Side chains at the interface of a minibinder and a ubiquitin-like target

The target is a ubiquitin-like domain-containing protein from Diploscapter pachys, possibly just one domain of it.

Target sequence: MAEVNICIRLVDDSSAENKTLVETVPKGTTLGELIEKKVANVGWADRELIVKSAQLYNEKFKLFADITEPFDSLVLLNLQRFEVHLNKAVSE

The starting design, a 66-residue minibinder: LSREVERAVEALLAELIRLNEGRDRLTVVVPPNPEESRASGGVRYTGSVDEARRFFRRRLRELEAA

The predicted pose of the binder on its target:
Amino acid sequence: MAEVNICIRLVDDSSAENKTLVETVPKGTTLGELIEKKVANVGWADRELIVKSAQLYNEKFKLFADITEPFDSLVLLNLQRFEVHLNKAVSE
Amino acid sequence: LSREVERAVEALLAELIRLNEGRDRLTVVVPPNPEESRASGGVRYTGSVDEARRFFRRRLRELEAA
């Protein structure tokens, strides 16, 4: 089974903490699946966070592209780098 | 303007259009320090496909000149 290598940075905006992770996942894994797994892996599952935004890095242009497509529809490609911002569901 | 630059710009545009479900407004974030590769604190730019194309041409030329 083929795999892809992904770099993902999770940013918890409620605590100003961030984690950068390099992960190997099966080909066909979606961004939504990866985010859910890695939030649990870094110990943030009980923080009641939701994804507020996500960006895909482009090395050639040294910029991030905003992602508005549903994350469960975005199939990961090898060597992609993401930054994902999470916060509490209710901001008052 | 080289053909290589134009190919790279069009490839990025196609990717952005797909990431935005074919919408005609595209958003990018330029990080404050490219060496740290962080979106946090970056400057957000939103524009049409044509505006983004012009921006990407300029961005790549500036990066290659540095």
């Amino acid at each position: 089974m083929a795999e892809v290598n992904i770099c993902i940075r999770l940013v918890d905006d409620s605590s100003a903490e961030n984690k950068t992770l390099v992960e190997t996942v099966p080909k066909g894994t979606t961004l939504g699946e990866l985010i859910e797994k890695k939030v649990a892996n870094v110990g943030w599952a009980d923080r009641e966070l939701i994804v507020k935004s996500a960006q895909l890095y482009n090395e050639k242009f040294k910029l991030f592209a905003d992602i508005t497509e549903p994350f469960d529809s975005l199939v990961l490609l090898n060597l992609q780098r993401f930054e994902v911002h999470l916060n509490k569901a209710v901001s008052e | 303007l080289s053909r290589e630059v134009e190919r790279a710009v069009e490839a990025l545009l196609a990717e952005l259009i797909r990431l935005n479900e074919g919408r005609d407004r595209l958003t990018v974030v330029v990080p404050p320090n490219p060496e740290e590769s962080r979106a946090s604190g970056g400057v957000r730019y939103t524009g049409s496909v044509d505006e983004a194309r012009r921006f990407f041409r300029r961005r790549l030329r500036e990066l290659e000149a540095a």

The site centres on the target's stretch from Gln55 to Glu69, which includes a loop bearing Lys60 and Phe61 and a strand running from Lys62 to Asp66. Target Arg9, Leu74, Arg81, Glu83 and His85 complete it. All structures and all effects on binding are computed rather than measured. Every edit is made in the binder, and each variant is compared with the best design so far.

Is the design with tryptophan in place of Ala8 likely to gain or lose affinity? Result: Likely to lose a great deal. Ala8, on the first helix, rests against target Lys60 and Phe61, whereas the variant cannot be placed reliably on the target. The large indole ring probably does not fit where a methyl group does.

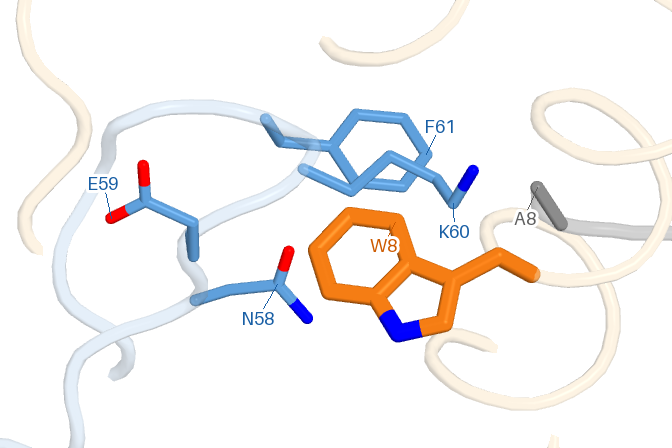
Tryptophan (orange) in place of Ala8 (grey), overlaid on the earlier pose, with target Asn58, Glu59, Lys60 and Phe61 in blue. Only one of the repeated predictions is pictured each time, with dashes for its possible hydrogen bonds; the discussion ignores those that don't recur across predictions.

Does leucine in place of Ala8, with threonine in place of Ser37, favour binding or disfavour it? Result: It is predicted to disfavour it strongly. Binder Ser37 ordinarily touches target Tyr57 from a loop, but no dependable complex emerges for this variant. Crowding at binder position 8 is again plausible, although the threonine may share the blame.

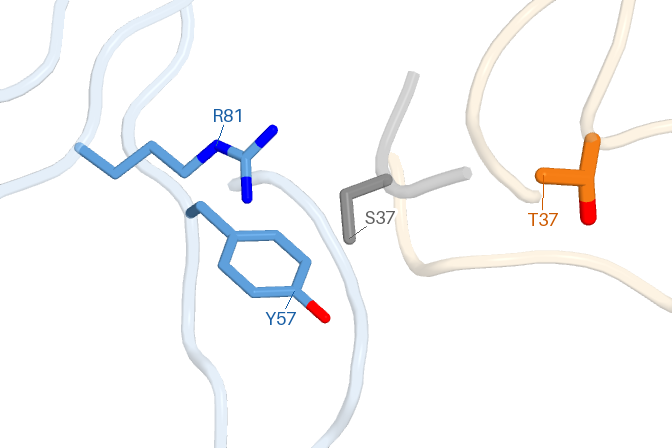
Threonine in place of Ser37, overlaid on the earlier pose, near target Tyr57 and Arg81.

Does valine in place of Leu12, with isoleucine in place of Val28, give the target a stronger partner? Result: No, a weaker one is predicted. Binder Leu12 lies against target Asn58 and Phe61, and binder Val28 against target Leu63. The variant's position is uncertain. A shorter side chain at 12 may lose reach, or a larger one at 28 may crowd its neighbours.

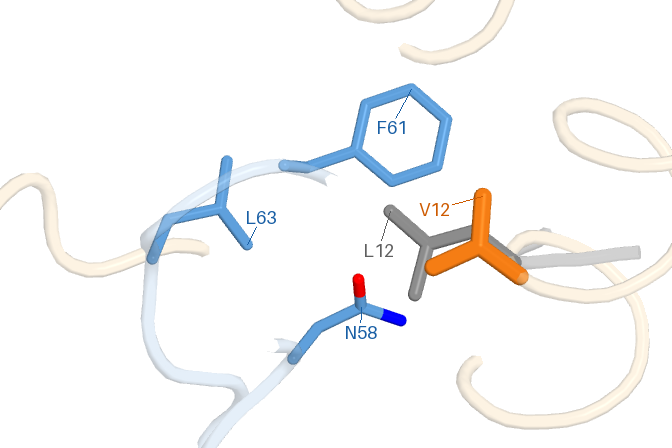
Valine in place of Leu12, with target Asn58, Phe61 and Leu63.

Is serine in place of Ala39 likely to harm binding? Result: No, it is likely neutral. The alanine touches target Phe64 and hydrogen-bonds through its backbone to target Glu83. Serine keeps both interactions and adds hydrogen bonds to target Gln55, Glu83 and His85. These may only repay the cost of taking polar groups out of water, and the edit is not kept.

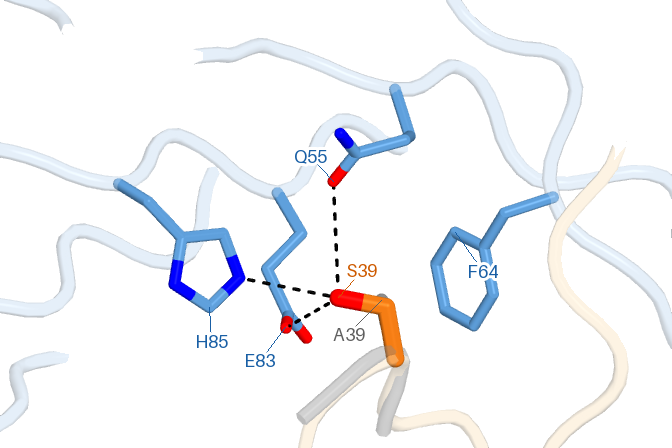
Serine in place of Ala39, with target Gln55, Phe64, Glu83 and His85.

Is affinity likely to rise or fall with isoleucine in place of Glu21 and leucine in place of Arg44? Result: Likely to fall sharply. Beforehand, binder Glu21 touches target Glu69 and Pro70, and binder Arg44 forms a salt bridge with target Asp66. With both charges replaced by hydrocarbon, the model finds no convincing arrangement, and neither edit can be singled out.

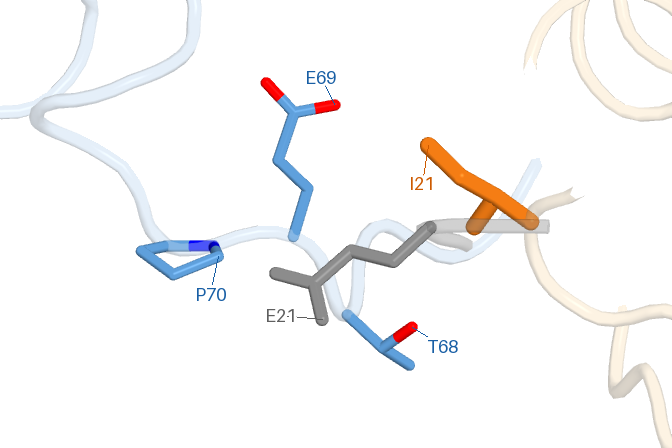
Isoleucine in place of Glu21, overlaid on the earlier pose, near target Thr68, Glu69 and Pro70.

Does tyrosine in place of Ser37 favour binding or disfavour it? Result: Neither, the prediction suggests. Tyrosine keeps the serine's contact with target Tyr57 and also reaches target Arg81, while binder Glu21 loses touch with target Glu69. The gain and loss may offset each other, and the serine stays.

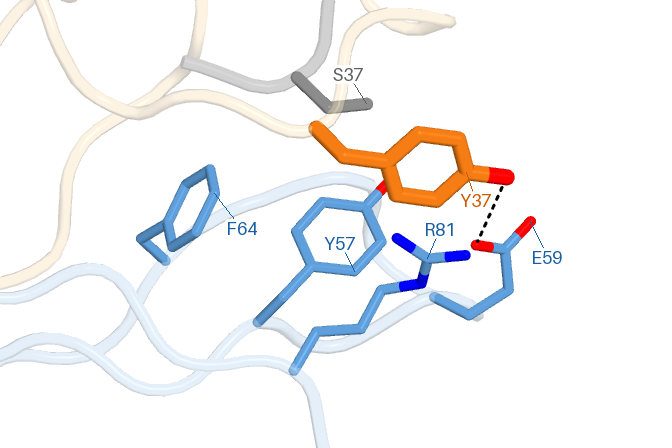
Tyrosine in place of Ser37, with target Tyr57, Glu59, Phe64 and Arg81.

Does tryptophan in place of Ala8, with asparagine in place of Arg18, make a stronger partner? Result: No, a far weaker one is expected. Binder Arg18 only grazes target Glu69, and the variant has no trustworthy pose. Tryptophan alone already causes a large predicted loss, so bulk against target Lys60 and Phe61 is the simplest explanation.

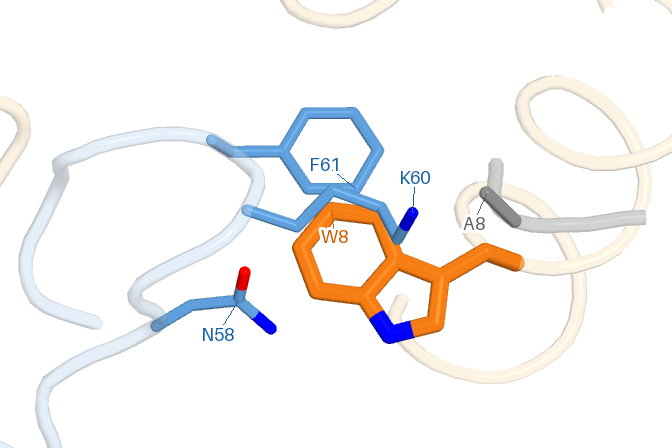
Tryptophan in place of Ala8, overlaid on the earlier pose, beside target Asn58, Lys60 and Phe61.

Is leucine in place of Thr27 likely to harm binding? Result: Yes, it is likely very harmful. Thr27, on the binder's first strand, lies against target Asp66 and shares a backbone hydrogen bond with it. The leucine variant cannot be positioned with confidence. Threonine branches close to the backbone, a shape that suits strands, so it may help hold this pairing together.

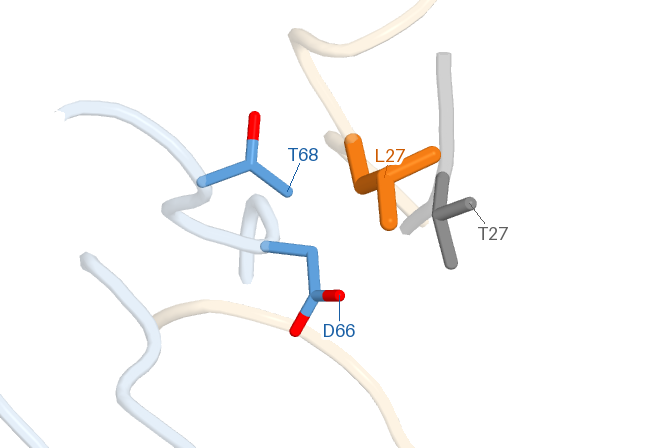
Leucine in place of Thr27, overlaid on the earlier pose, near target Asp66 and Thr68.

Is the design with isoleucine in place of Val29 and leucine in place of Phe56 likely to gain or lose affinity? Result: Likely to gain, and both edits are carried forward. Isoleucine retains the valine's backbone hydrogen bond with target Phe64 and extends to target Gln55. On the second helix, leucine keeps the phenylalanine's contact with target Phe61 but gives up target Leu63. Binder Leu19 also parts from target Leu74. The added packing from a strand-friendly side chain may help, but neither edit is tested alone.

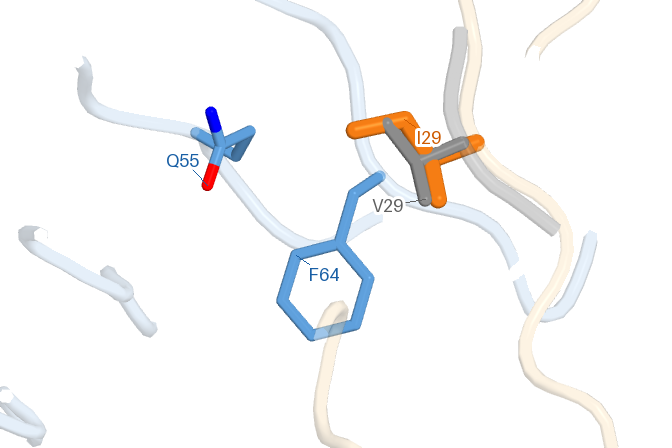
Isoleucine in place of Val29, with target Gln55 and Phe64.

Does tyrosine in place of Arg44 favour binding or disfavour it? Result: Neither, as modelled. The salt bridge to target Asp66 disappears, and tyrosine finds no lasting contact of its own. The bridge therefore seems to contribute little, as is common for charge pairs exposed to water. The arginine stays.

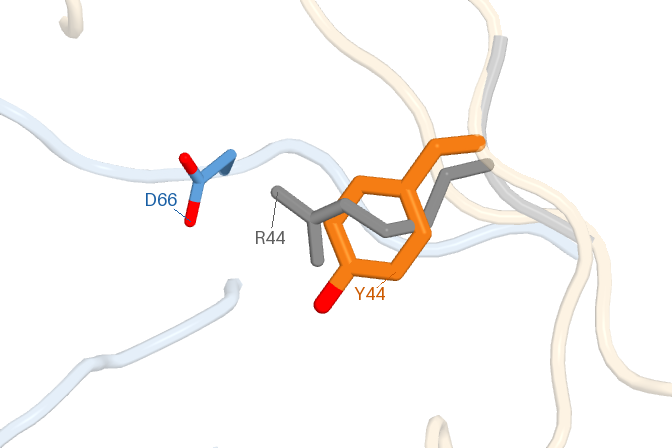
Tyrosine in place of Arg44, with target Asp66.

Does asparagine in place of Ala39 make a stronger partner than the best design so far? Result: No, an equivalent one is predicted, and the edit is set aside. Here alanine touches target Gln55 and Phe64 and bonds through its backbone to target Glu83, while asparagine merely brushes target His85. The contacts do not explain why so little changes.

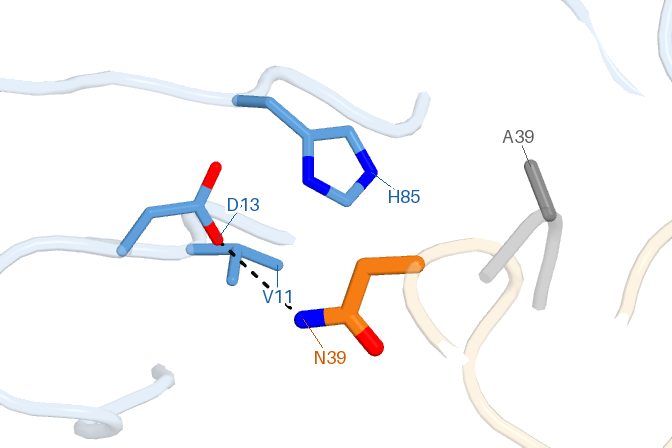
Asparagine in place of Ala39, with the earlier binder overlaid on the new pose, near target Val11, Asp13 and His85.

Is lysine in place of Arg23 likely to harm binding? Result: No, it is likely neutral. Lysine still leans on target Thr68 but lacks the arginine's hydrogen bond to it, and binder Leu19 regains target Leu74. Either long, positive side chain appears to serve in this loop, and arginine is retained.

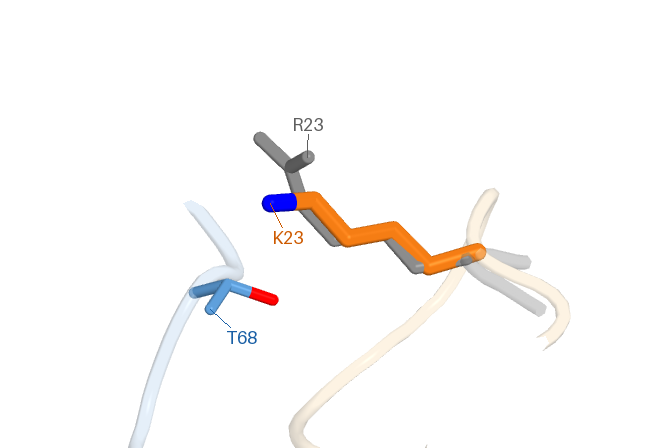
Lysine in place of Arg23, with target Thr68.

Is affinity likely to rise or fall with histidine in place of Leu12 and leucine in place of Ile29? Result: Likely to fall. Histidine preserves the contacts with target Asn58 and Phe61 and adds a hydrogen bond to the former. Leucine keeps the backbone bond to target Phe64 and packs there instead of against target Gln55. Binder Val30, Phe55 and Arg59 now meet target Leu63, but binder Thr27 loses its backbone bond to target Asp66. Looser strand pairing, or a polar ring in a hydrophobic patch, may outweigh the new contacts.

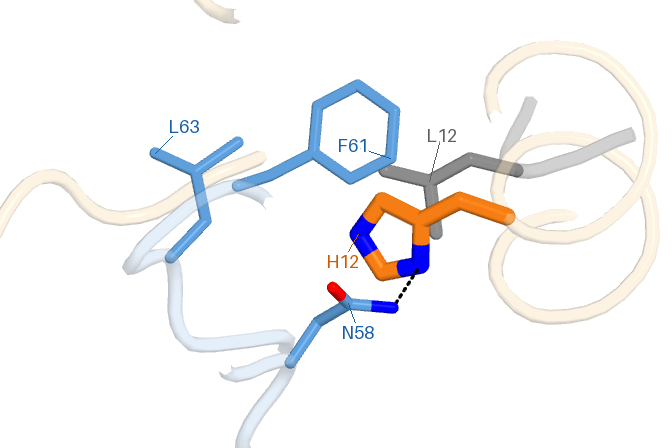
Histidine in place of Leu12, with target Asn58, Phe61 and Leu63.

Does phenylalanine in place of Arg38 favour binding or disfavour it? Result: Neither, by the computation. Binder Arg38 lies against target Arg9, bringing two positive charges together. Phenylalanine keeps the contact without the charge, and binder Glu21 picks up target Pro70. Water may already screen the repulsion, leaving little to gain, and the edit is not kept.

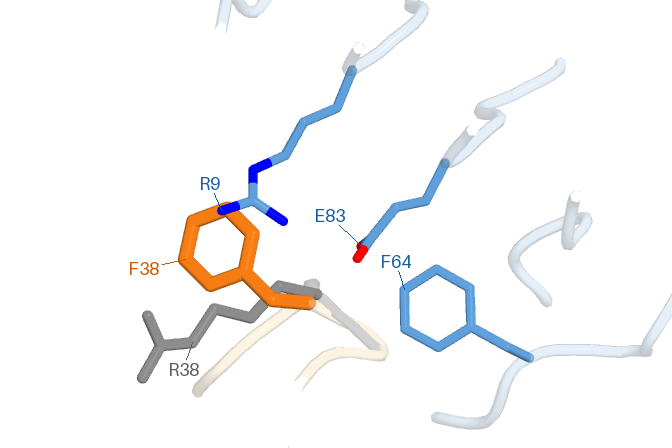
Phenylalanine in place of Arg38, with target Arg9, Phe64 and Glu83.

Does isoleucine in place of Glu15 give the target a stronger partner? Result: Yes, a stronger one is predicted, and it becomes the best design so far. The glutamate, on the first helix, presses against target Leu56, which isoleucine hardly reaches. Extra packing thus does not explain the gain. Removing a charge from beside a hydrophobic side chain may be what helps.

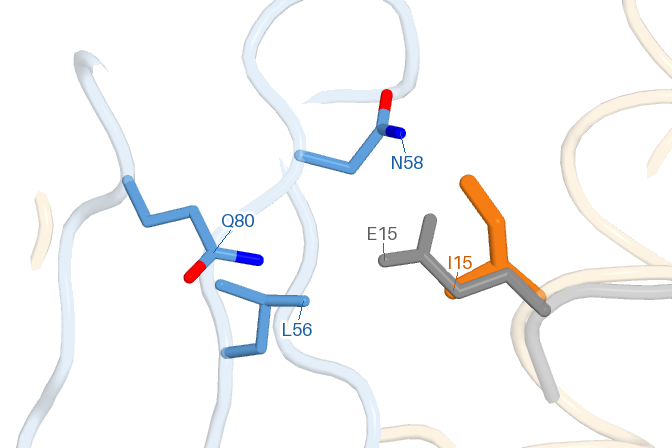
Isoleucine in place of Glu15, with target Leu56, Asn58 and Gln80.

Is proline in place of Glu21 likely to harm binding? Result: No, it is likely beneficial, and the edit is carried forward. By this stage the glutamate has no persistent contact with the target, whereas proline settles against target Glu69. Binder Asn20 gains a hydrogen bond to the backbone of target Thr68, while binder Arg38 stops packing against target Arg9. Proline restricts the backbone and may hold this loop in a useful shape. Losing a negative charge near target Glu69 could also help.

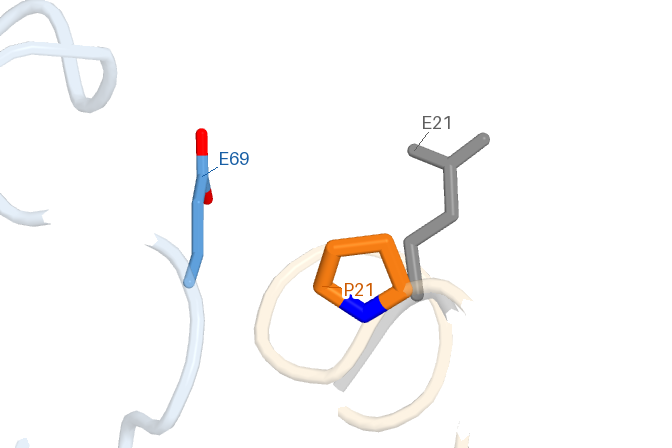
Proline in place of Glu21, with target Glu69.

Is the design with aspartate in place of Val5 likely to gain or lose affinity? Result: Likely neither; predicted affinity holds. Valine makes no regular contact with the target, while aspartate forms a salt bridge with target Lys60. At the rim of the interface, water probably competes well for both charges. The valine stays.

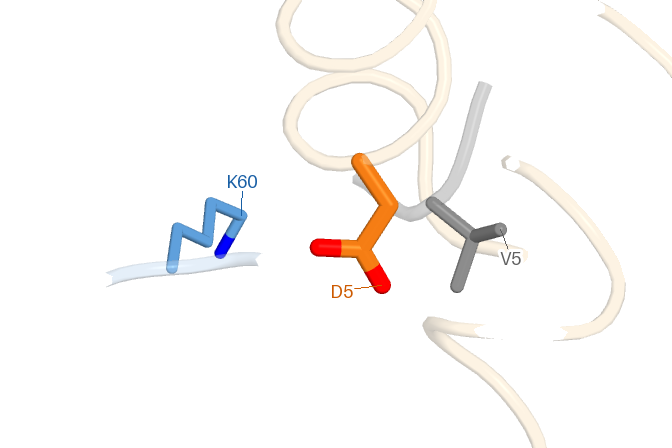
Aspartate in place of Val5, with target Lys60.

The best design overall carries isoleucine in place of Glu15, proline in place of Glu21, isoleucine in place of Val29 and leucine in place of Phe56. It ranks far above the starting design in predicted binding, and its interface is modelled with confidence.

Final sequence: LSREVERAVEALLAILIRLNPGRDRLTVIVPPNPEESRASGGVRYTGSVDEARRFLRRRLRELEAA

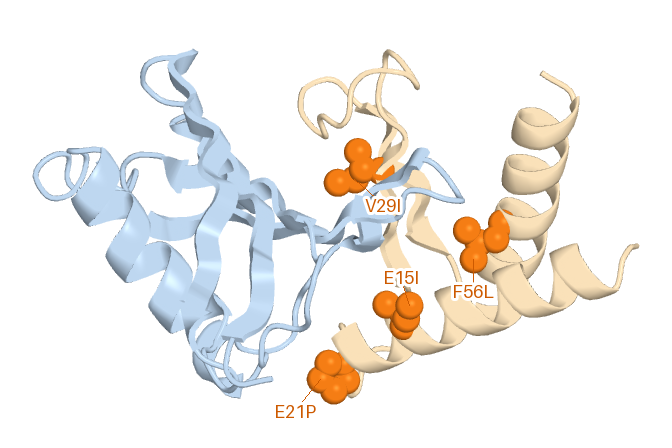
The whole final complex, with the target pale blue, the binder pale orange and the side chains that differ from the start as orange spheres.

Against this target, the predictions favour a hydrophobic cradle around target Phe61, built from binder Ala8, Val9 and Leu12 on one helix and Leu56, Leu60 and Leu63 on the other. They also favour a strand that pairs with the target's backbone at Phe64 and Asp66, using side chains that branch near the backbone: threonine at binder position 27 and isoleucine at 29, the latter supported only together with leucine at 56. Uncharged isoleucine is preferred to glutamate at binder position 15, and proline suits position 21, where it joins binder Leu19 and Asn20 in holding the target's loop from Ile67 to Glu69.

The predictions are largely indifferent to the single edits at binder positions 5, 23, 37, 38, 39 and 44, even those that add hydrogen bonds or a salt bridge. They argue against bulk at position 8 and leucine at 27. On the less direct evidence of paired edits, they also discourage valine at 12 with isoleucine at 28, histidine at 12 with leucine at 29, and isoleucine at 21 with leucine at 44.